# Editing a nanobody against an ATP-binding cassette domain-containing protein

The target is an ATP-binding cassette domain-containing protein from Actinomycetes.

Target sequence: MTRGTAPLLAEISANIPAGFCTAVIGASGAGKSTLLRLLNRLAEPTTGRIMLDGVPLADMDVLALRRRVGLVAQTPVLLTGRVLEEVRVGRQGLSEAKVAELLGRVGLGPKFIARATGELSGGEVQRVCLARALAVEPETLLLDEPTSALDSASAEIIGALVNDFVREGGSVVLVSHDHGLIDSVAAQVLLLEDGRLVACARPGGIDTDSTFRSQSKPSAMSRSGCGLTR

Starting nanobody, numbered sequentially along the chain: EVQLVESGGGLVQPGGSLTLSCAASGFTFSAYGMAWYRQAPGKKRELVAGITYDGSTNYMDSVKGRFTISRDNAKNSVYLQMNSLRAEDTAVYYCAAIDFLGSGVAYWGQGTLVTVSS

This is the structural model for those sequences.
């Protein structure tokens, strides 16, 4: 990815294991949202390649990919005028009972099914869009700051949803600044700095004795290697 | 190469009408949602209207009843019919391709200027 004269992401090599939640952390502007957009081809890499189950993403049908790998952006776009229709966008035959169930999974009561999408708060929009993403039964969720507009009780519901999704065999890539959420759901953590992967460890491995609190000490990148292997 | 090319902008008096068109190429048009955004001088870009791949529509409140979004998948085109135009509708209007499930804008057009002035 390149904007202007400098790349937004440079020379990232990482494995994101299936069946786990991988958190991506880093300062604002480090390339976290760009990484998520590359993973479902909302953006294309300037150089390099991205593989899903051994198949280059560039070789896949983009709609089929996006049903398998669902992105919920920090500021997602509403596509319809009613919550019922919004949740059904990718799966039109979904019963009202199933839509209500999906809304419940994201912490919204069944009465939301009849709400106009123009009446939703920012946090309600995020949760409706998460329910929309879940409705197509993806294998992988890419979540960009999914709790940023939520109070702590609602954020715990989203954390439980992530854990349930992984327990059911799904994979999650999570961008978040909420350390409590990351600690509760992530099996590994990728640290981005200035568009580069500078550390890759299990939760706590990067943050042992506050070692990673210092941005001037990027030694983990040169020694730790990257990723959990299965 | 992906392109979204807007046309139909111009100067119009209050109460008048314009039709904006956006011709798309370089991607599978029928697989994307389409939207019109606008940006007035000194303002943030805002969503005006959206249409899903299968034709369901959404509008910002201030344009409901005055603007109509439509698409023609055979012509790879999306349209915005703007009626009863007001001075506050003055902006650069951008065509956008929205990914399948609305997660973000995949492609932007260059914009076409609409000026509503007496």
């Amino acid at each position: 990815m390149t904007r202007g004269t400098a790349p937004l992401l440079a020379e990232i090599s990482a494995n994101i294991p299936a069946g786990f939640c991988t958190a991506v952390i880093g300062a604002s502007g480090a390339g976290k949202s760009t990484l998520l957009r590359l993973l479902n081809r909302l953006a294309e890499p300037t150089t390099g390649r991205i593989m899903l189950d051994g198949v280059p993403l560039a070789d896949m049908d983009v709609l089929a990919l996006r049903r398998r790998v669902g992105l919920v952006a920090q500021t997602p776009v509403l596509l319809t005028g009613r919550v019922l229709e919004e949740v059904r966008v990718g799966r039109q035959g979904l019963s009202e009972a199933k839509v209500a169930e999906l809304l419940g999974r994201v912490g919204l009561g069944p009465k939301f099914i009849a709400r106009a999408t123009g009446e939703l708060s920012g946090g309600e929009v995020q949760r409706v869009c998460l329910a929309r993403a879940l409705a197509v039964e993806p294998e992988t969720l890419l979540l960009d700051e999914p709790t940023s507009a939520l109070d702590s009780a609602s954020a715990e519901i989203i954390g439980a949803l992530v854990n349930d999704f992984v327990r059911e065999g799904g994979s999650v890539v999570l961008v978040s600044h909420d350390h409590g959420l990351i600690d509760s759901v992530a099996a590994q953590v990728l640290l981005l700095e200035d568009g580069r992967l500078v550390a890759c460890a299990r939760p706590g491995g990067i943050d042992t004795d506050s070692t990673f609190r210092s941005q001037s000490k990027p030694s983990a990148m040169s020694r730790s290697g990257c990723g959990l292997t299965r | 190469e992906v392109q979204l090319v807007e046309s139909g902008g111009g100067l119009v008096q209050p109460g008048g009408s314009l039709t904006l068109s956006c011709a798309a190429s370089g991607f599978t048009f029928s697989a994307y949602g389409m939207a019109w955004y606008r940006q007035a001088p000194g303002k943030k870009r805002e969503l005006v209207a959206g249409i899903t791949y299968d034709g369901s529509t959404n509008y910002m409140d201030s344009v409901k009843g005055r603007f109509t979004i439509s698409r023609d998948n055979a012509k790879n085109s999306v349209y915005l019919q703007m009626n009863s135009l007001r001075a506050e509708d003055t902006a650069v209007y951008y065509c956008a391709a929205i990914d399948f499930l609305g997660s973000g804008v995949a492609y932007w057009g260059q914009g076409t200027l609409v000026t509503v002035s007496s």

All structures and binding outcomes here are computed predictions, with no measurements behind them.

## D99Y

The starting nanobody is the first reference. In its CDR3, tyrosine replaces D99, which rests against target L42 and R66. The edit is expected to reduce affinity sharply. No reliable pose emerges, but a small, negative side chain probably suits the positive R66 better than a bulky ring.

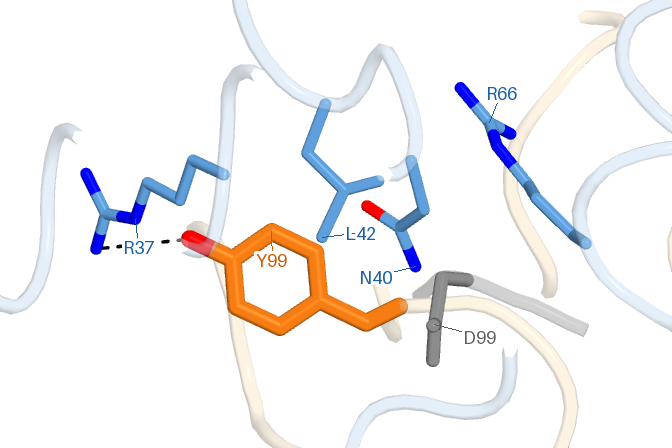
D99Y near target L42 and R66, with the old side chain gray, the new one orange and target residues blue. Dashes in these pictures mark polar contacts in a single prediction; the description keeps to bonds found in a majority of the models.

## F100E

CDR3 residue F100, which contacts target L63, R67 and G90, becomes glutamate. Predicted binding is essentially unchanged, so the reference stays. E100 lies against target V89, and binder L101 picks up target R66 and R67, perhaps offsetting a lost backbone hydrogen bond between binder G102 and target V77.

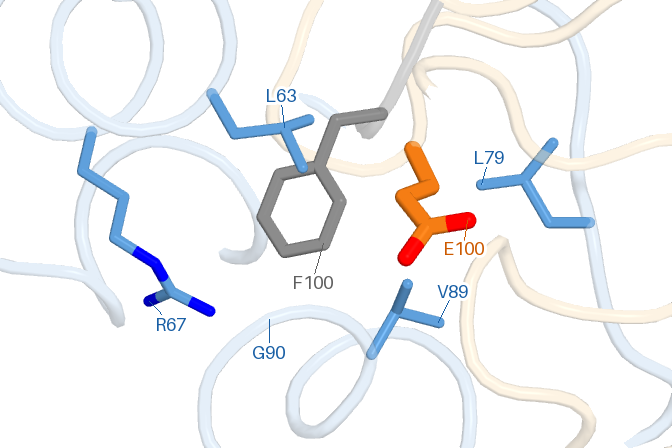
F100E with target L63, R67, V89 and G90.

## G102F and S103G

This candidate edits CDR3 at G102, whose backbone hydrogen-bonds to that of target V77, and S103, which touches target L71 and bonds to its backbone. The modelled interaction gets weaker, and the candidate cannot be placed with confidence. Phenylalanine may crowd a close backbone approach, though neither edit is isolated.

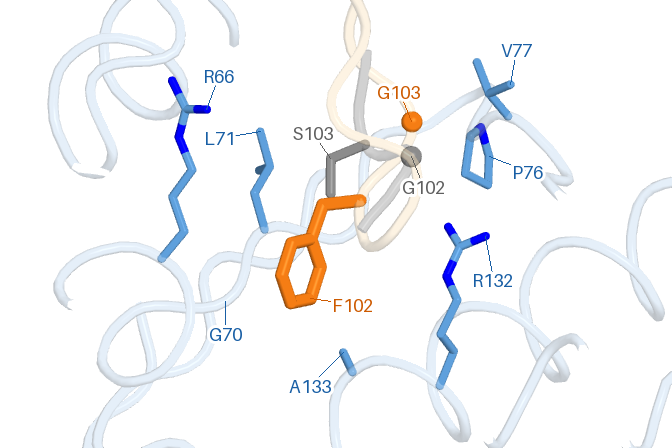
G102F and S103G overlaid on the reference pose, near target L71, V77 and R132.

## G102I

Isoleucine now replaces G102, the backbone partner of target V77, with no other edit. This is predicted to weaken binding greatly. The new contacts are uncertain, but a branched side chain plausibly obstructs a fit that glycine allows.

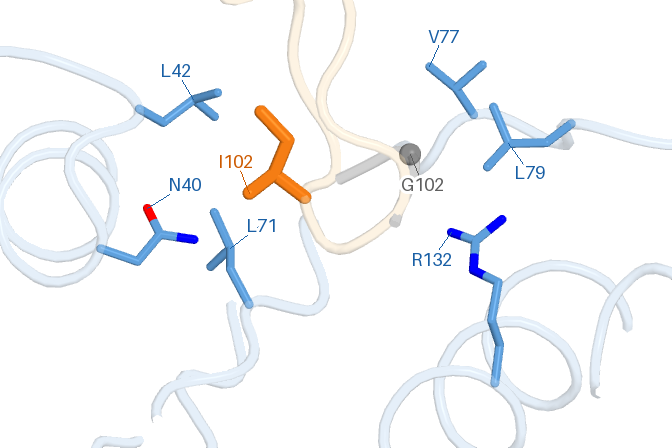
G102I overlaid on the reference pose, near target L42, L71 and V77.

## Y53R and I98P

Y53 in CDR2 hydrogen-bonds to the backbone of target V89, while I98 in CDR3 leans on target V77. Changing them to arginine and proline is expected to reduce affinity. Without a dependable pose, either could be responsible: arginine may forfeit the hydrogen bond, and proline may distort the loop.

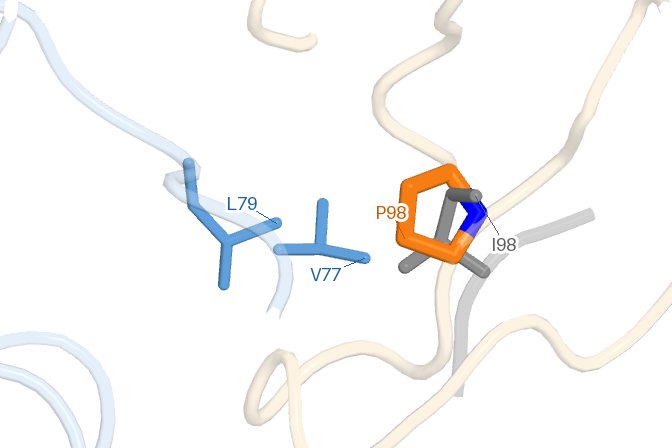
I98P beside target V77 and L79.

## N58Y and G104Y

Tyrosines replace N58 in CDR2, which contacts target T80, and G104 in CDR3, which grazes target L42. The modelled interaction is about as strong as before, and the reference stands. Y58 keeps T80 and hydrogen-bonds to target Q92, while Y104 bonds to target R37 and sits against R37, L42 and A73. These added contacts do not explain the flat result.

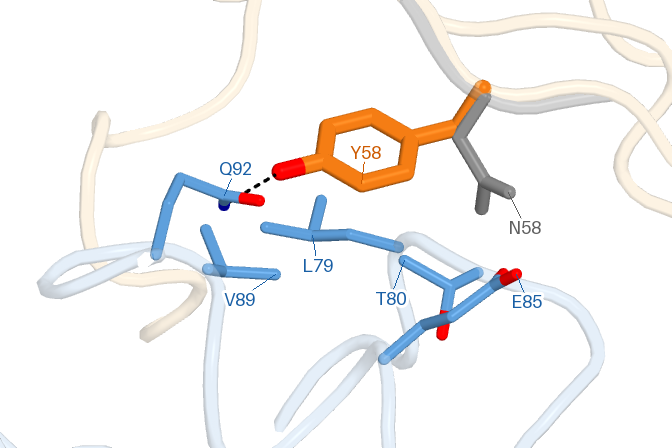
N58Y near target T80 and Q92, with the reference overlaid on the candidate's pose.

## F100G

Glycine removes the F100 ring that meets target L63, R67 and G90. Binding is predicted to weaken, and the pose is unresolved. Since glutamate is tolerated here, the likely problem is losing the side chain altogether or loosening the loop.

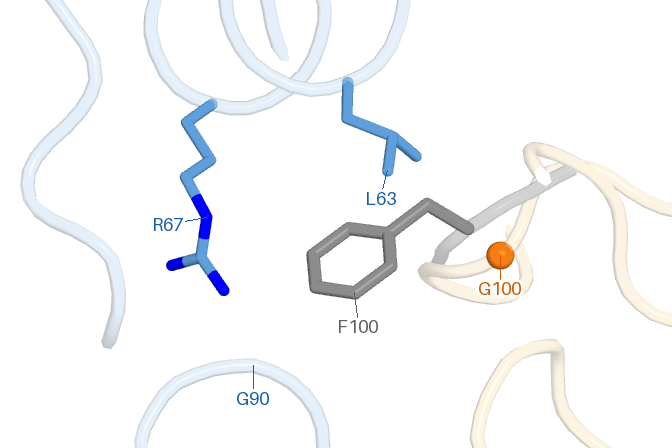
F100G with target L63, R67 and G90.

## D99W

Tryptophan takes the place of D99, next to target L42 and R66. The modelled interaction gets much weaker, with no trustworthy placement. As with tyrosine, extra bulk and lost negative charge are plausible causes that cannot be separated.

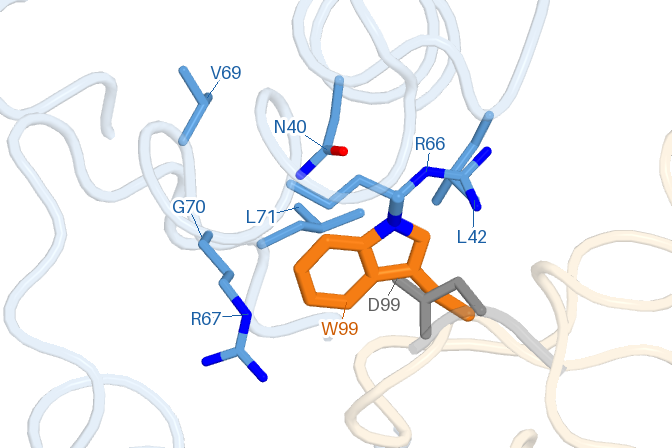
D99W among target N40, L42, R66 and L71.

## Y32D and G102F

In CDR1, Y32 lies against target R66 and hydrogen-bonds to it. It becomes aspartate, while G102, bonded to target V77, becomes phenylalanine. The pair is expected to reduce affinity. The new geometry is unclear, and either the missing tyrosine ring or crowding at binder position 102 could contribute.

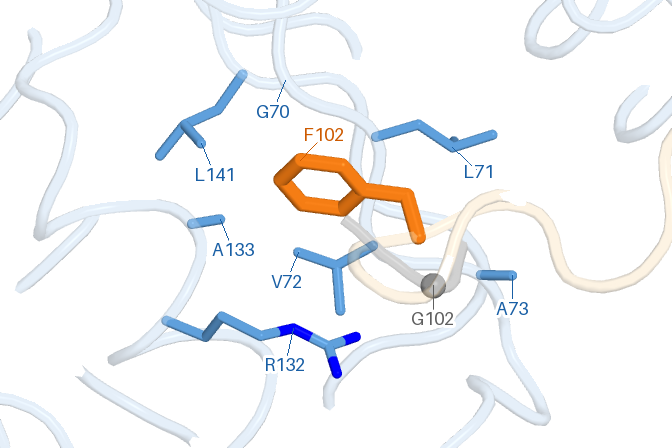
G102F overlaid on the reference pose, near target L71, A73 and R132.

## I98V

Valine shortens I98, the CDR3 residue touching target V77. The edit is predicted to strengthen binding, and this candidate becomes the reference. V98 settles against target L79. A smaller branched side chain may fit this hydrophobic patch more comfortably, without the backbone constraint of proline.

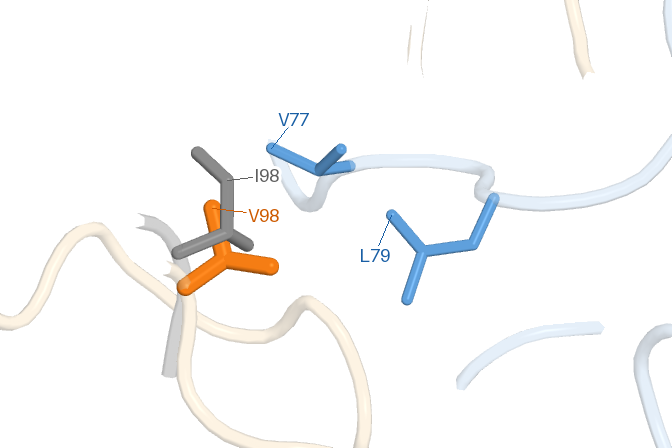
I98V beside target V77 and L79.

## S56N and F100E

S56 in CDR2, which only brushes target L79 and T80, becomes asparagine. F100, now against target R67 and G90, becomes glutamate. Together they are expected to enhance affinity greatly, and both enter the reference.

The pose shifts, with E100 on target V89 and N56 just reaching target Q92. The binder's A31 backbone bonds to target R66, its Y32 meets target L42, and its framework Y37 bonds to the backbone of target L78. Binder T52 and N58 leave target L79, and binder L101 loses its bond to target R132. The benefit may come from this reseating. F100E alone is neutral in the starting design, so N56, or its combination with E100 and V98, probably matters.

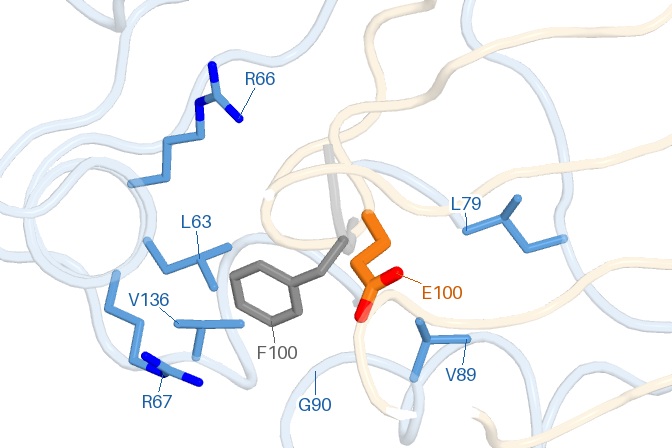
F100E with target R66, R67, V89 and G90.

## G104L

Leucine replaces CDR3 residue G104, which now skims target L71 and A73. The modelled interaction gets far weaker. L104 contacts target L42, L71 and A73, but backbone hydrogen bonds from binder S103 to target L71 and from binder A106 to target R37 disappear, as does the contact of binder W108 with target V77. Leucine probably displaces the loop in this pose; the earlier candidate with tyrosine here suggests that bulk is not always costly.

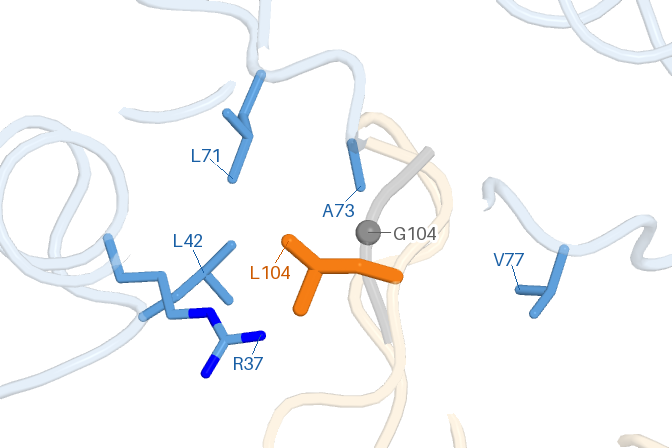
G104L with target R37, L42, L71 and A73.

## N58G and S103G

Glycines replace N58 in CDR2, resting on target T80, and S103 in CDR3, which touches target C129 and hydrogen-bonds to the backbones of L71, A73 and V77. Binding is predicted to strengthen, making this candidate the reference.

G58 makes little contact, and G103 keeps the backbone bond to target L71. Binder G50 and Y59 gain backbone bonds to target L79 and G81, respectively, and binder N56 closes onto target Q92. Binder Y32, L101 and G102 lose their respective contacts with target L42, R66 and R132. Trimming side chains may let CDR2 approach the target backbone, though neither edit can take sole credit.

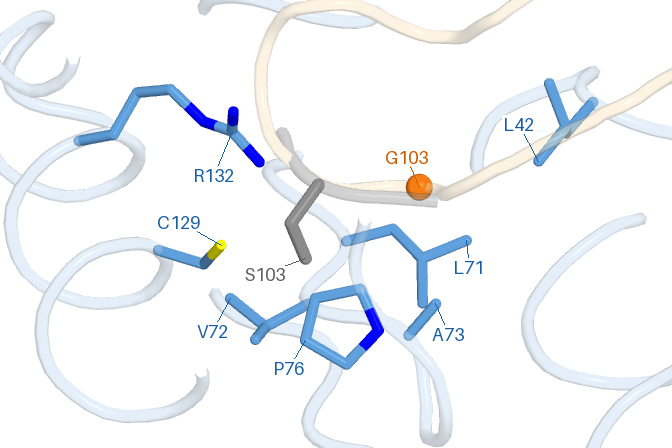
S103G with target L71, A73 and C129.

## Y59E and G102I

Y59 in CDR2 pairs backbone to backbone with target G81, as G102 in CDR3 now does with target A73. Swapping them for glutamate and isoleucine is expected to reduce affinity severely, so neither is kept.

E59 retains its bond, whereas I102 trades its own for contacts with target L42 and L71. Binder D99 gains a salt bridge to target R66, and binder L101 leaves target V136 and meets G90. Isoleucine is the likelier cause, given its earlier result alone, but E59 may contribute.

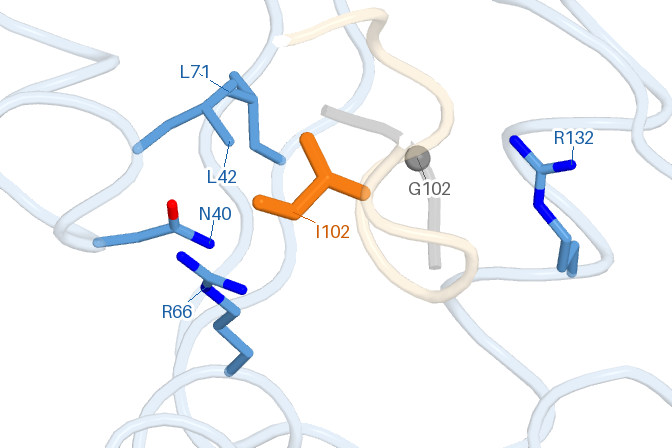
G102I with target L42, L71 and R66.

## The resulting design

The best design carries S56N, N58G, I98V, F100E and S103G. It is predicted to bind far more strongly than the start, with a confidently modelled interface.

Its sequence: EVQLVESGGGLVQPGGSLTLSCAASGFTFSAYGMAWYRQAPGKKRELVAGITYDGNTGYMDSVKGRFTISRDNAKNSVYLQMNSLRAEDTAVYYCAAVDELGGGVAYWGQGTLVTVSS

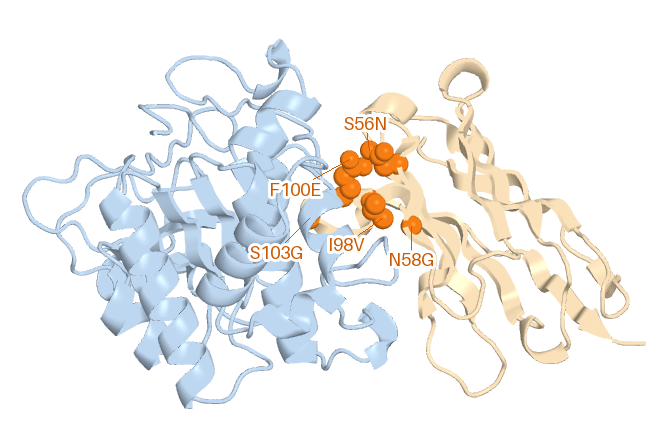
The whole complex, with the target pale blue, the binder pale orange and side chains changed from the start as orange spheres.

## What the predictions favor

The predictions favor close backbone pairing: binder G50, Y59, G102 and G103 hydrogen-bond to target L79, G81, A73 and L71, respectively. Glycine is preferred at binder position 102, and glycines at 58 and 103 help as a pair.

The target's hydrophobic V77–L79 stretch suits a compact valine at binder position 98, supported by framework Y37 and L47. Binder Y32 holds target R66, while the small, acidic binder D99 bonds to target N40 and touches L42. Binder position 100 appears to need a side chain, with glutamate favored alongside N56.

The models argue against large aromatics at binder position 99, glycine at 100, bulky residues at 102 and leucine at 104. On this target, extra side-chain contact tends to be a poor trade when it costs the CDR3 loop its backbone hydrogen bonds.